User: Which surface does this nanobody cover on its target, a nucleotidyltransferase family protein?

Target: MNSADIVDTLRRSEQALRARGVQRAALFGSVARGDDRPGSDIDIMVEIDPEAHITVFDYVGLKEFIAGLFEGPVDVVSRDNLKPHLRPAATADAIYAF

Starting nanobody: QVQLVESGGGLVQAGGSLRLSCAASGSTFIFDLMGWYRQAPGKQRDFLAVILSSGRAYYADSVKGRFTISRDNAKNTAYLQMNSLKVEDTAVYYCAARRTTDDLRDYWGQGTQVTVSS

The two are predicted to dock like this:
């Protein structure tokens, strides 16, 4: 599964993701850079709309929804939950679907 | 009508353990999400743990390593094992559940008191 297919899947899911409180969604990490190996996670970064007031149950549901869009291991992180020193590298590699 | 009923609360000495149960009744379905929150006097309700029907669990950092969530899908029941209890764990403990991960409706129990004495 290549980065273009992953980004297209996220884009086609935009309405469903926005309904779950997502403002922006991006592929990042090794798959976005093109240096992934067999067994690499698909790393998805989401930005949560602060006005959505989503609960922890909502966020867990969101993680599971995104994982269900793909075959293989998926790691979903919120941009705001990234440690500040890791955030520049993650966003520099990010390919935003929306 | 679907109801969540918590049990297992009570008075316990610091350093002790309690196991809370949350039984779902009146449901024709198994909840995808079952979880625990607590509320101490004068504070907002805090998330503690959630477990999916798959068995995957998520924990608040404040209780990771001391509390363990588990579930029995056949009984539609969730459990919270609380070890190494501290006075700061004193609160009303609430069970919450959600039918499917994409549902917007949450079900809540009435709560069970846990009091940890020094």
């Amino acid at each position: 599964m290549n980065s273009a297919d992953i980004v297209d899947t996220l884009r086609r899911s935009e309405q469903a993701l926005r309904a779950r409180g997502v403002q922006r969604a991006a592929l990042f990490g090794s798959v976005a850079r093109g240096d992934d190996r067999p067994g690499s996670d698909i790393d998805i970064m989401v930005e949560i709309d602060p006005e959505a007031h989503i609960t922890v149950f909502d966020y867990v549901g969101l993680k599971e929804f995104i994982a269900g869009l793909f075959e293989g291991p998926v790691d979903v992180v919120s941009r705001d939950n990234l440690k500040p020193h890791l955030r520049p590298a993650a966003t520099a590699d990010a390919i935003y679907a929306f | 009508q679907v109801q969540l009923v918590e049990s297992g609360g009570g008075l316990v000495q610091a350093g002790g353990s309690l196991r809370l149960s949350c039984a779902a009744s009146g449901s024709t379905f198994i909840f995808d999400l079952m979880g625990w929150y607590r509320q101490a006097p004068g504070k907002q309700r805090d998330f503690l743990a959630v477990i999916l029907s798959s068995g995957r669990a998520y924990y608040a950092d404040s209780v990771k390593g001391r509390f363990t969530i588990s579930r029995d899908n056949a009984k539609n029941t969730a459990y919270l094992q609380m070890n190494s209890l501290k006075v700061e764990d004193t609160a009303v403990y609430y069970c919450a559940a959600r039918r499917t991960t994409d549902d917007l409706r949450d079900y809540w129990g009435q709560g069970t008191q846990v009091t940890v004495s020094s």

Model: It covers a mostly helical patch where the target's Val56, Phe57, Val60 and Gly61 form a nonpolar face, bordered by the charged Arg20, Asp58, Lys63 and Glu64. Numbering runs sequentially along each chain, without an antibody scheme. Structures and binding changes alike are computed, not measured, and reflect how a prediction model rates each variant's interface.

User: What happens with Y58I and R98F?

Model: Binder Tyr58 rests against target Val60 and Lys63 and hydrogen-bonds to Glu64, while binder Arg98 lies against target Phe57 and forms a salt bridge with Asp58. The pair is predicted to weaken binding greatly. No reliable pose emerges, perhaps because neither replacement can make those polar contacts.

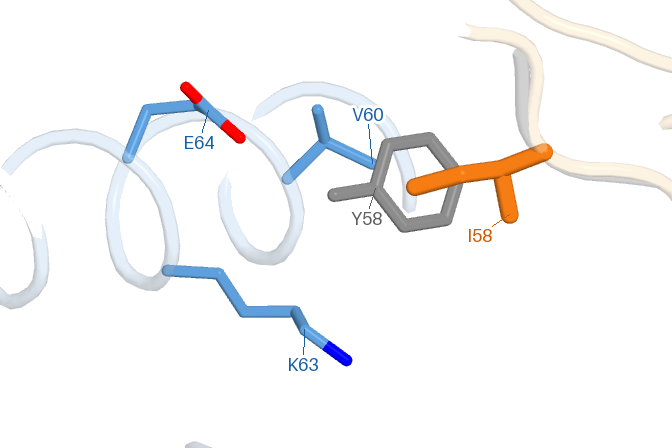
Y58I is overlaid on the earlier pose near target Val60, Lys63 and Glu64, with the old side chain gray, the new one orange and target residues blue. Only one of the repeated predictions is pictured each time, with dashes for its possible hydrogen bonds; a bond that most other predictions lack is treated as absent in the text.

User: And A97Y?

Model: Binder Ala97, in CDR3, only grazes target Phe57. This candidate is predicted to weaken binding. Its placement is uncertain, though a bulky ring might disturb the base of the loop.

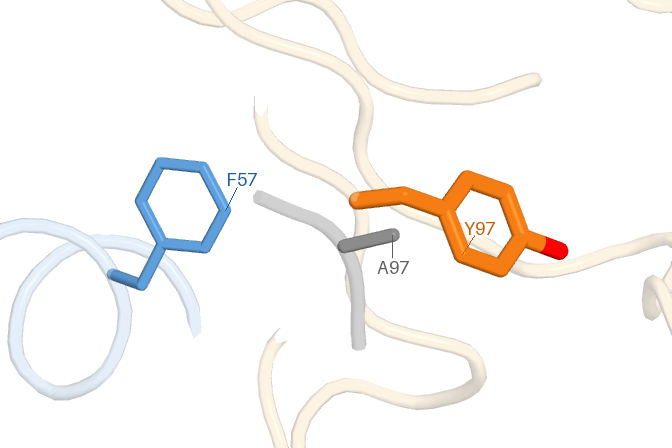
A97Y is shown beside target Phe57.

User: What about A96L with R98F?

Model: Binder Ala96 and Arg98 both touch target Phe57, and the arginine pairs with target Asp58. Predicted binding weakens sharply. There is no dependable pose; losing the salt bridge is a plausible cause, but the two replacements cannot be separated here.

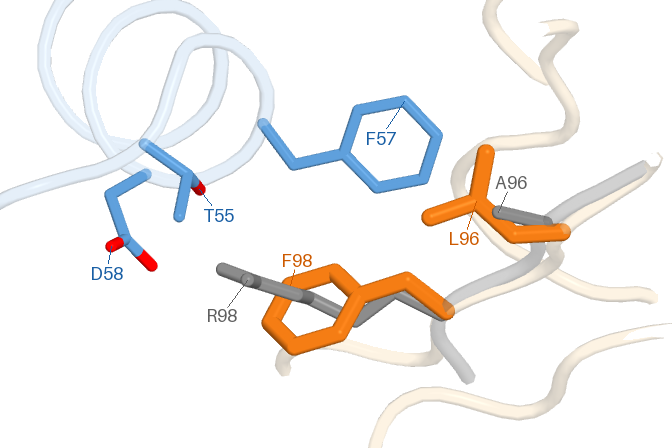
R98F and A96L are overlaid on the earlier pose near target Thr55, Phe57 and Asp58.

User: How do Y58S, A97V and D106V fare?

Model: Binder Tyr58 contacts target Val60, Lys63 and Glu64, whereas binder Ala97 and Asp106 just brush target Phe57. Together they are predicted to weaken binding greatly. The complex is unresolved, and the missing aromatic ring may contribute.

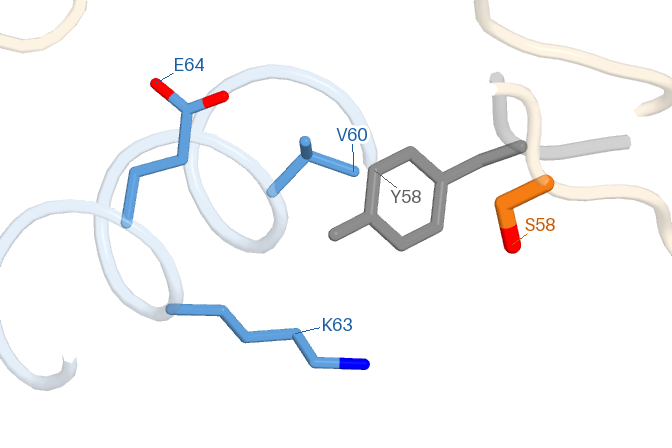
Y58S appears with target Val60, Lys63 and Glu64.

User: What of L52D, A97D and T101S?

Model: Binder Leu52 sits against target Val60 and Glu64, binder Ala97 grazes target Phe57, and binder Thr101 covers target Gly61. Much weaker binding is predicted, without a trustworthy pose. One possible reason is that aspartate at binder position 52 removes nonpolar contact and brings a negative charge toward target Glu64.

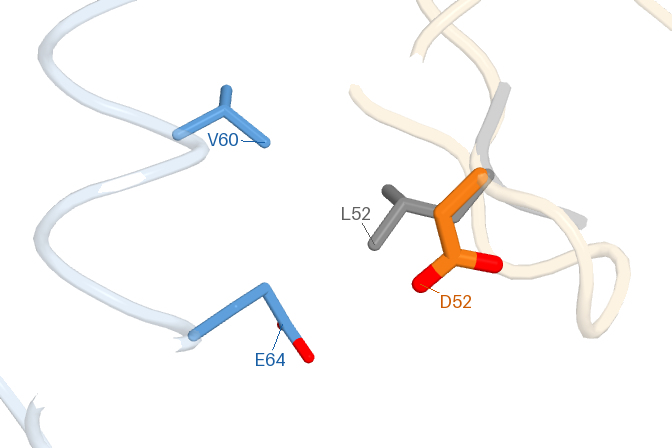
L52D is superimposed on the earlier pose beside target Val60 and Glu64.

User: What does R98K do alone?

Model: Binder Arg98 engages target Phe57 and Asp58. Lysine is predicted to weaken binding greatly, leaving no clear docking arrangement. Since the charge is retained, arginine's reach and flat guanidinium group probably matter: that group can lie against a ring while donating hydrogen bonds to a carboxylate.

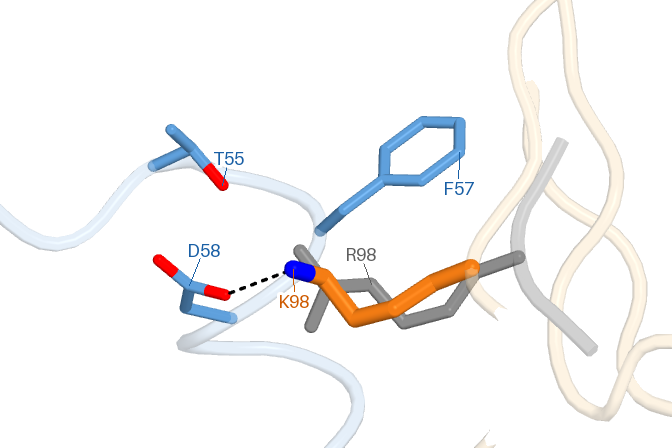
R98K is shown with target Thr55, Phe57 and Asp58.

User: And A96L with T100N?

Model: Binder Ala96 touches target Phe57, while binder Thr100 has no consistent partner. This candidate is predicted to strengthen binding greatly and becomes the running best, carrying both replacements forward.

Binder Leu96 still meets target Phe57. Binder Asn100 hydrogen-bonds to target Arg20 and the Gly61 backbone, and rests against Phe65. Elsewhere, binder Tyr37 gains packing and a hydrogen bond with target Thr55, and target Gly61 gains binder Leu33 as a neighbor while losing binder Thr101. Leucine may fill space beside the ring while the amide anchors CDR3, but neither earns the credit alone.

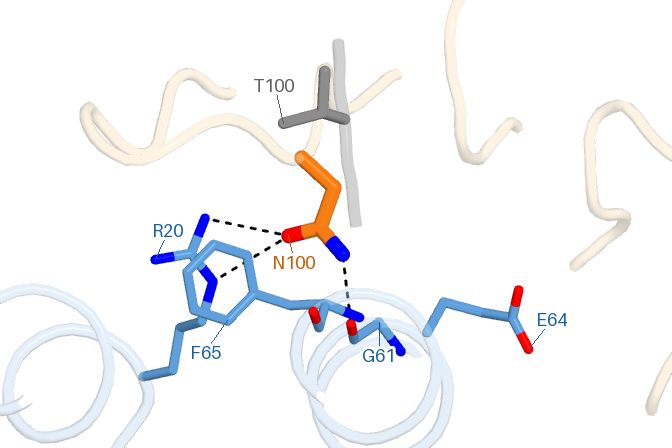
T100N is shown near target Arg20, Gly61, Glu64 and Phe65, with the old binder laid onto the new pose.

User: From there, what about L33F, L96Y and D102E?

Model: Binder Leu33 contacts target Phe57, Val60 and Gly61, and binder Leu96 adjoins that same Phe57. Binder Asp102, initially salt-bridged to target Arg20, now only skims target Ala16, Arg20 and Phe65. The combination is predicted to weaken binding severely. No pose is convincing, possibly because two added rings crowd target Phe57.

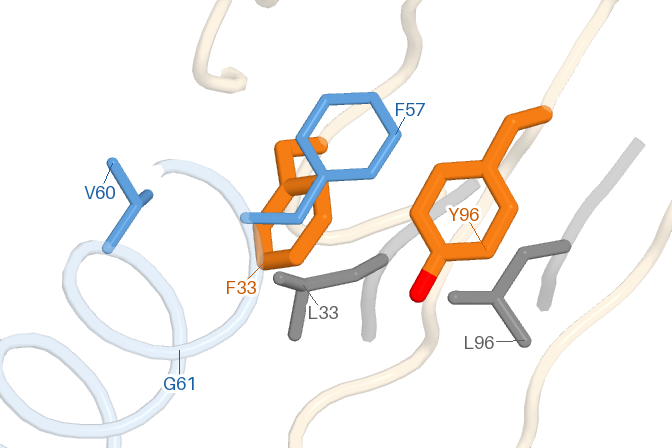
L33F and L96Y appear beside target Phe57, Val60 and Gly61.

User: And L33Y by itself?

Model: Binder Leu33, in CDR1, lies over target Phe57, Val60 and Gly61. Predicted binding is much weaker with tyrosine. Its contacts are uncertain, but this nonpolar spot probably accommodates leucine more easily than a long ring with a polar tip.

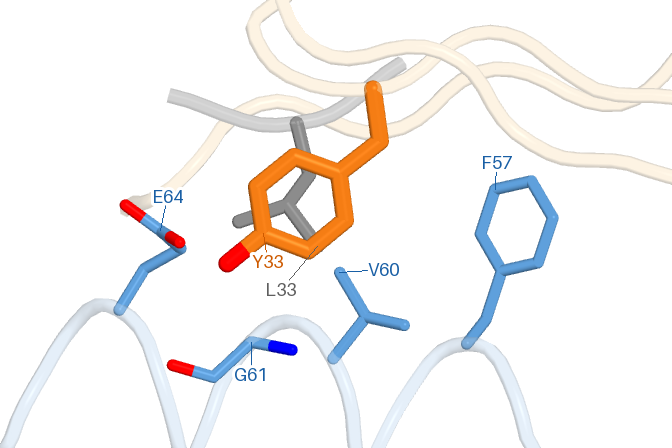
L33Y is drawn with target Phe57, Val60, Gly61 and Glu64.

User: What does D102P do?

Model: Binder Asp102 makes only glancing contact with target Ala16, Arg20 and Phe65. Proline is predicted to strengthen binding and joins the running best. Its backbone accepts a hydrogen bond from target Arg20, while binder Asn100 trades its bonds to target Arg20 and Gly61 for the backbones of target Glu64 and Phe65. Proline's restricted geometry may hold CDR3 in a suitable shape.

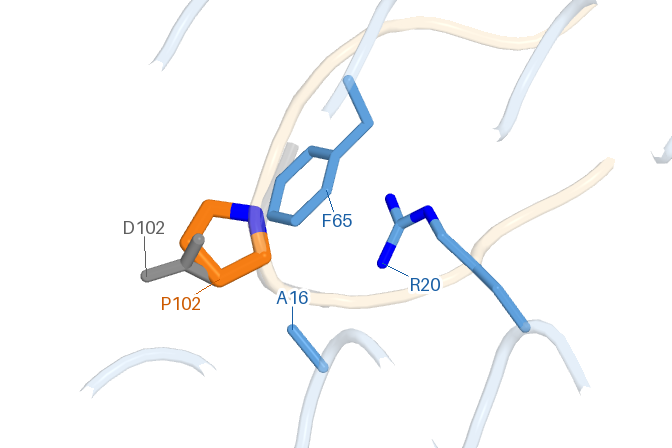
D102P is shown near target Ala16, Arg20 and Phe65.

User: How about I30T, R99Y and R105V?

Model: Binder Ile30 and Arg105 have no lasting target contact, and binder Arg99 just brushes target Arg20. The trio is predicted to strengthen binding, so all three enter the running best. None of the new residues touches the target consistently. Binder Asn100 returns to hydrogen-bonding with target Arg20, now through its backbone too, and with the target's Gly61 backbone, giving up Glu64 and Phe65. Direct contacts at the replaced positions do not explain the gain; an effect on loop shape or charge is possible.

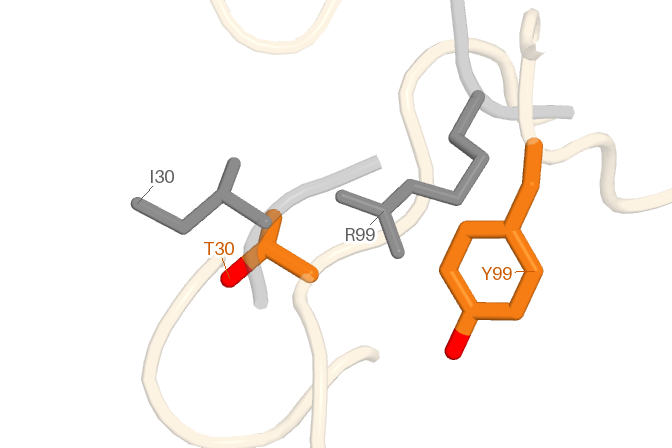
R99Y and I30T are shown with no target residue close enough to draw.

User: What follows from L52R, R98L and T101D?

Model: Binder Leu52 meets target Val60 and Glu64, binder Arg98 holds target Phe57 and Asp58, and binder Thr101 now bonds through its backbone to target Arg20. This candidate is predicted to weaken binding greatly. It has no settled pose; the lost salt bridge and a charge beside target Val60 could both contribute.

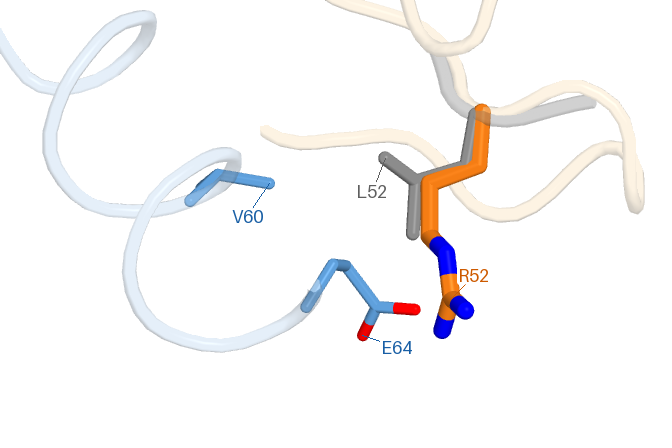
L52R is overlaid on the earlier pose near target Val60 and Glu64.

User: And L33I, V50Y and L96I?

Model: Binder Leu33, Val50 and Leu96 surround target Phe57; the first two also reach target Val60, and the first touches target Gly61. A large loss of binding is predicted. With no reliable structure, I can only infer that altered branching and an extra ring may spoil the fit.

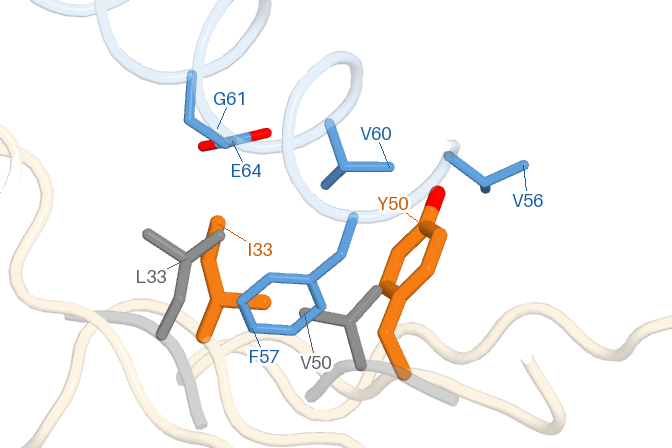
L33I and V50Y appear with target Val56, Phe57, Val60, Gly61 and Glu64.

User: What about T30I, L96A and T101D?

Model: Binder Thr30 has no regular partner, binder Leu96 touches target Phe57, and binder Thr101's backbone bonds to target Arg20. These replacements are predicted to weaken binding greatly.

Binder Ile30 makes no steady contact, Ala96 still touches target Phe57, and binder Asp101 only grazes target Arg20. Binder Tyr37 and Phe47 lose target Thr55, although binder Arg98 and Pro102 gain packing against target Asp58 and Arg20, respectively. Binder Tyr37's bond to target Thr55 thus arrives and leaves with Leu96, suggesting that the leucine helps seat the framework, but T101D may also contribute.

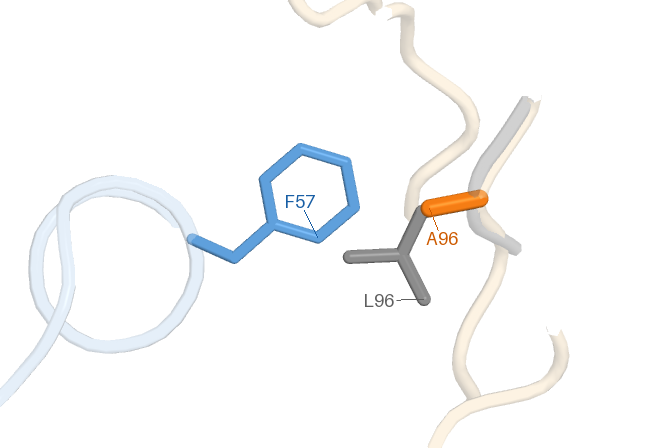
L96A is shown beside target Phe57, with the old binder laid onto the new pose.

User: How does R98Y fare?

Model: Binder Arg98 still lies against target Phe57 and pairs with Asp58. Tyrosine is predicted to weaken binding sharply, and the docking is uncertain. A ring could offer packing but no salt bridge; together with the lysine result, this suggests that both charge and shape matter.

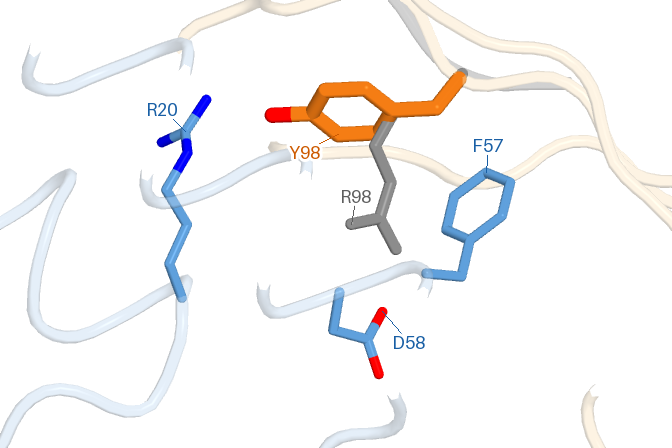
R98Y is overlaid on the earlier pose near target Arg20, Phe57 and Asp58.

User: What about Y58N, N100R and T101V?

Model: Binder Tyr58 now rests only on target Val60. Binder Asn100 bonds to target Arg20 and Gly61, and binder Thr101's backbone also bonds to that arginine. Predicted binding falls steeply, with no credible pose. Placing a new arginine near target Arg20 may cause repulsion, though the other replacements could matter too.

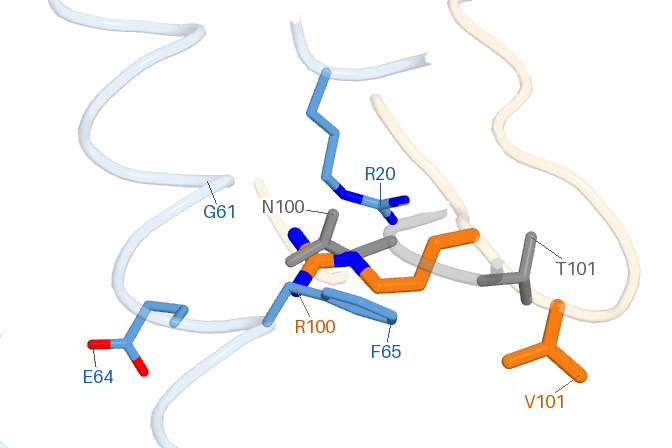
N100R and T101V are superimposed on the earlier pose beside target Arg20, Gly61, Glu64 and Phe65.

User: And Y58F, R98V and T101W?

Model: Binder Tyr58 touches target Val60, binder Arg98 engages target Phe57 and Asp58, and binder Thr101 bonds to target Arg20. The set is predicted to weaken binding greatly. New contacts cannot be assigned, but the result matches every other candidate lacking binder Arg98.

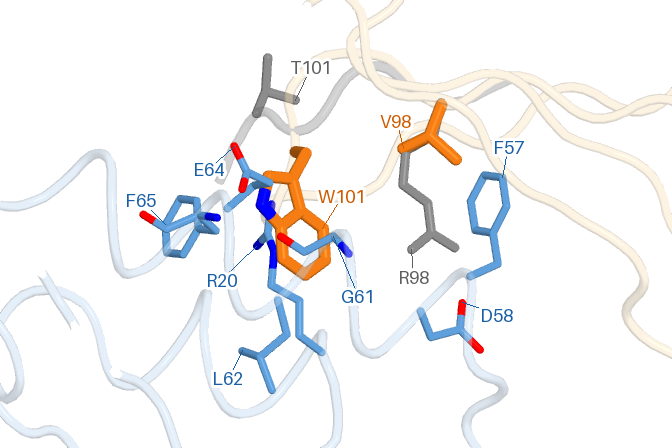
T101W and R98V are overlaid on the earlier pose among target residues including Arg20, Phe57, Asp58 and Phe65.

User: What does V50S do?

Model: Binder Val50, in CDR2, nestles against target Phe57 and Val60. Much weaker binding is predicted for serine. No dependable arrangement emerges, plausibly because a small polar side chain covers these nonpolar groups poorly.

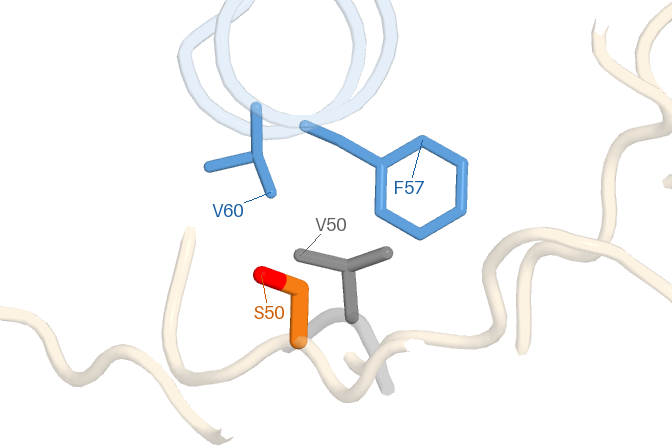
V50S is shown beside target Phe57 and Val60.

User: And Y58S alone?

Model: Binder Tyr58 leans on target Val60. This replacement is predicted to weaken binding greatly, leaving the pose undetermined. Because the tyrosine no longer hydrogen-bonds to target Glu64 in the running best, its ring's packing is probably what serine fails to supply.

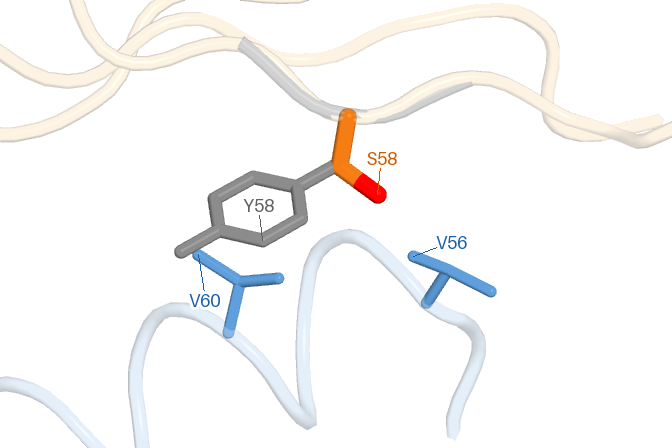
Y58S is overlaid on the earlier pose near target Val56 and Val60.

User: Which design is best overall?

Model: It carries I30T, A96L, R99Y, T100N, D102P and R105V. Its interface is confidently modelled, and it is predicted to bind much more strongly than the start.

Final nanobody: QVQLVESGGGLVQAGGSLRLSCAASGSTFTFDLMGWYRQAPGKQRDFLAVILSSGRAYYADSVKGRFTISRDNAKNTAYLQMNSLKVEDTAVYYCLARYNTPDLVDYWGQGTQVTVSS

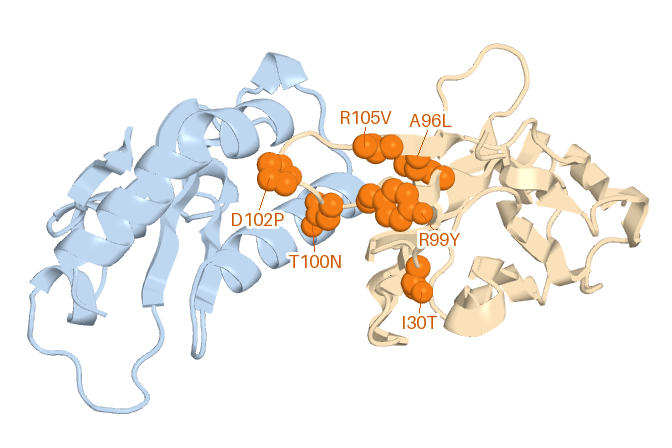
The whole final complex shows the target in pale blue and the binder in pale orange, with side chains that differ from the start as orange spheres.

User: What does this target want from a binder?

Model: The predictions favor a closely fitted nonpolar surround for target Phe57 and Val60. The binder supplies it with aliphatic Leu33, Val50, Leu52 and Leu96 and aromatic Tyr58, while its framework Tyr37 and Phe47 cover target Thr55 and Phe57. At binder position 98, they favor arginine, which joins packing on target Phe57 to a salt bridge with Asp58. Toward target Arg20, they favor hydrogen bonds from binder Asn100 and the backbones of Thr101 and Pro102, with binder Leu104 packing alongside.

They disfavor replacing binder Arg98, even with lysine, putting tyrosine at binder position 33 or 97, or shrinking binder Val50 or Tyr58 to serine. Charges at binder positions 52, 100 and 101 also look unfavorable, though that evidence comes only from combined replacements.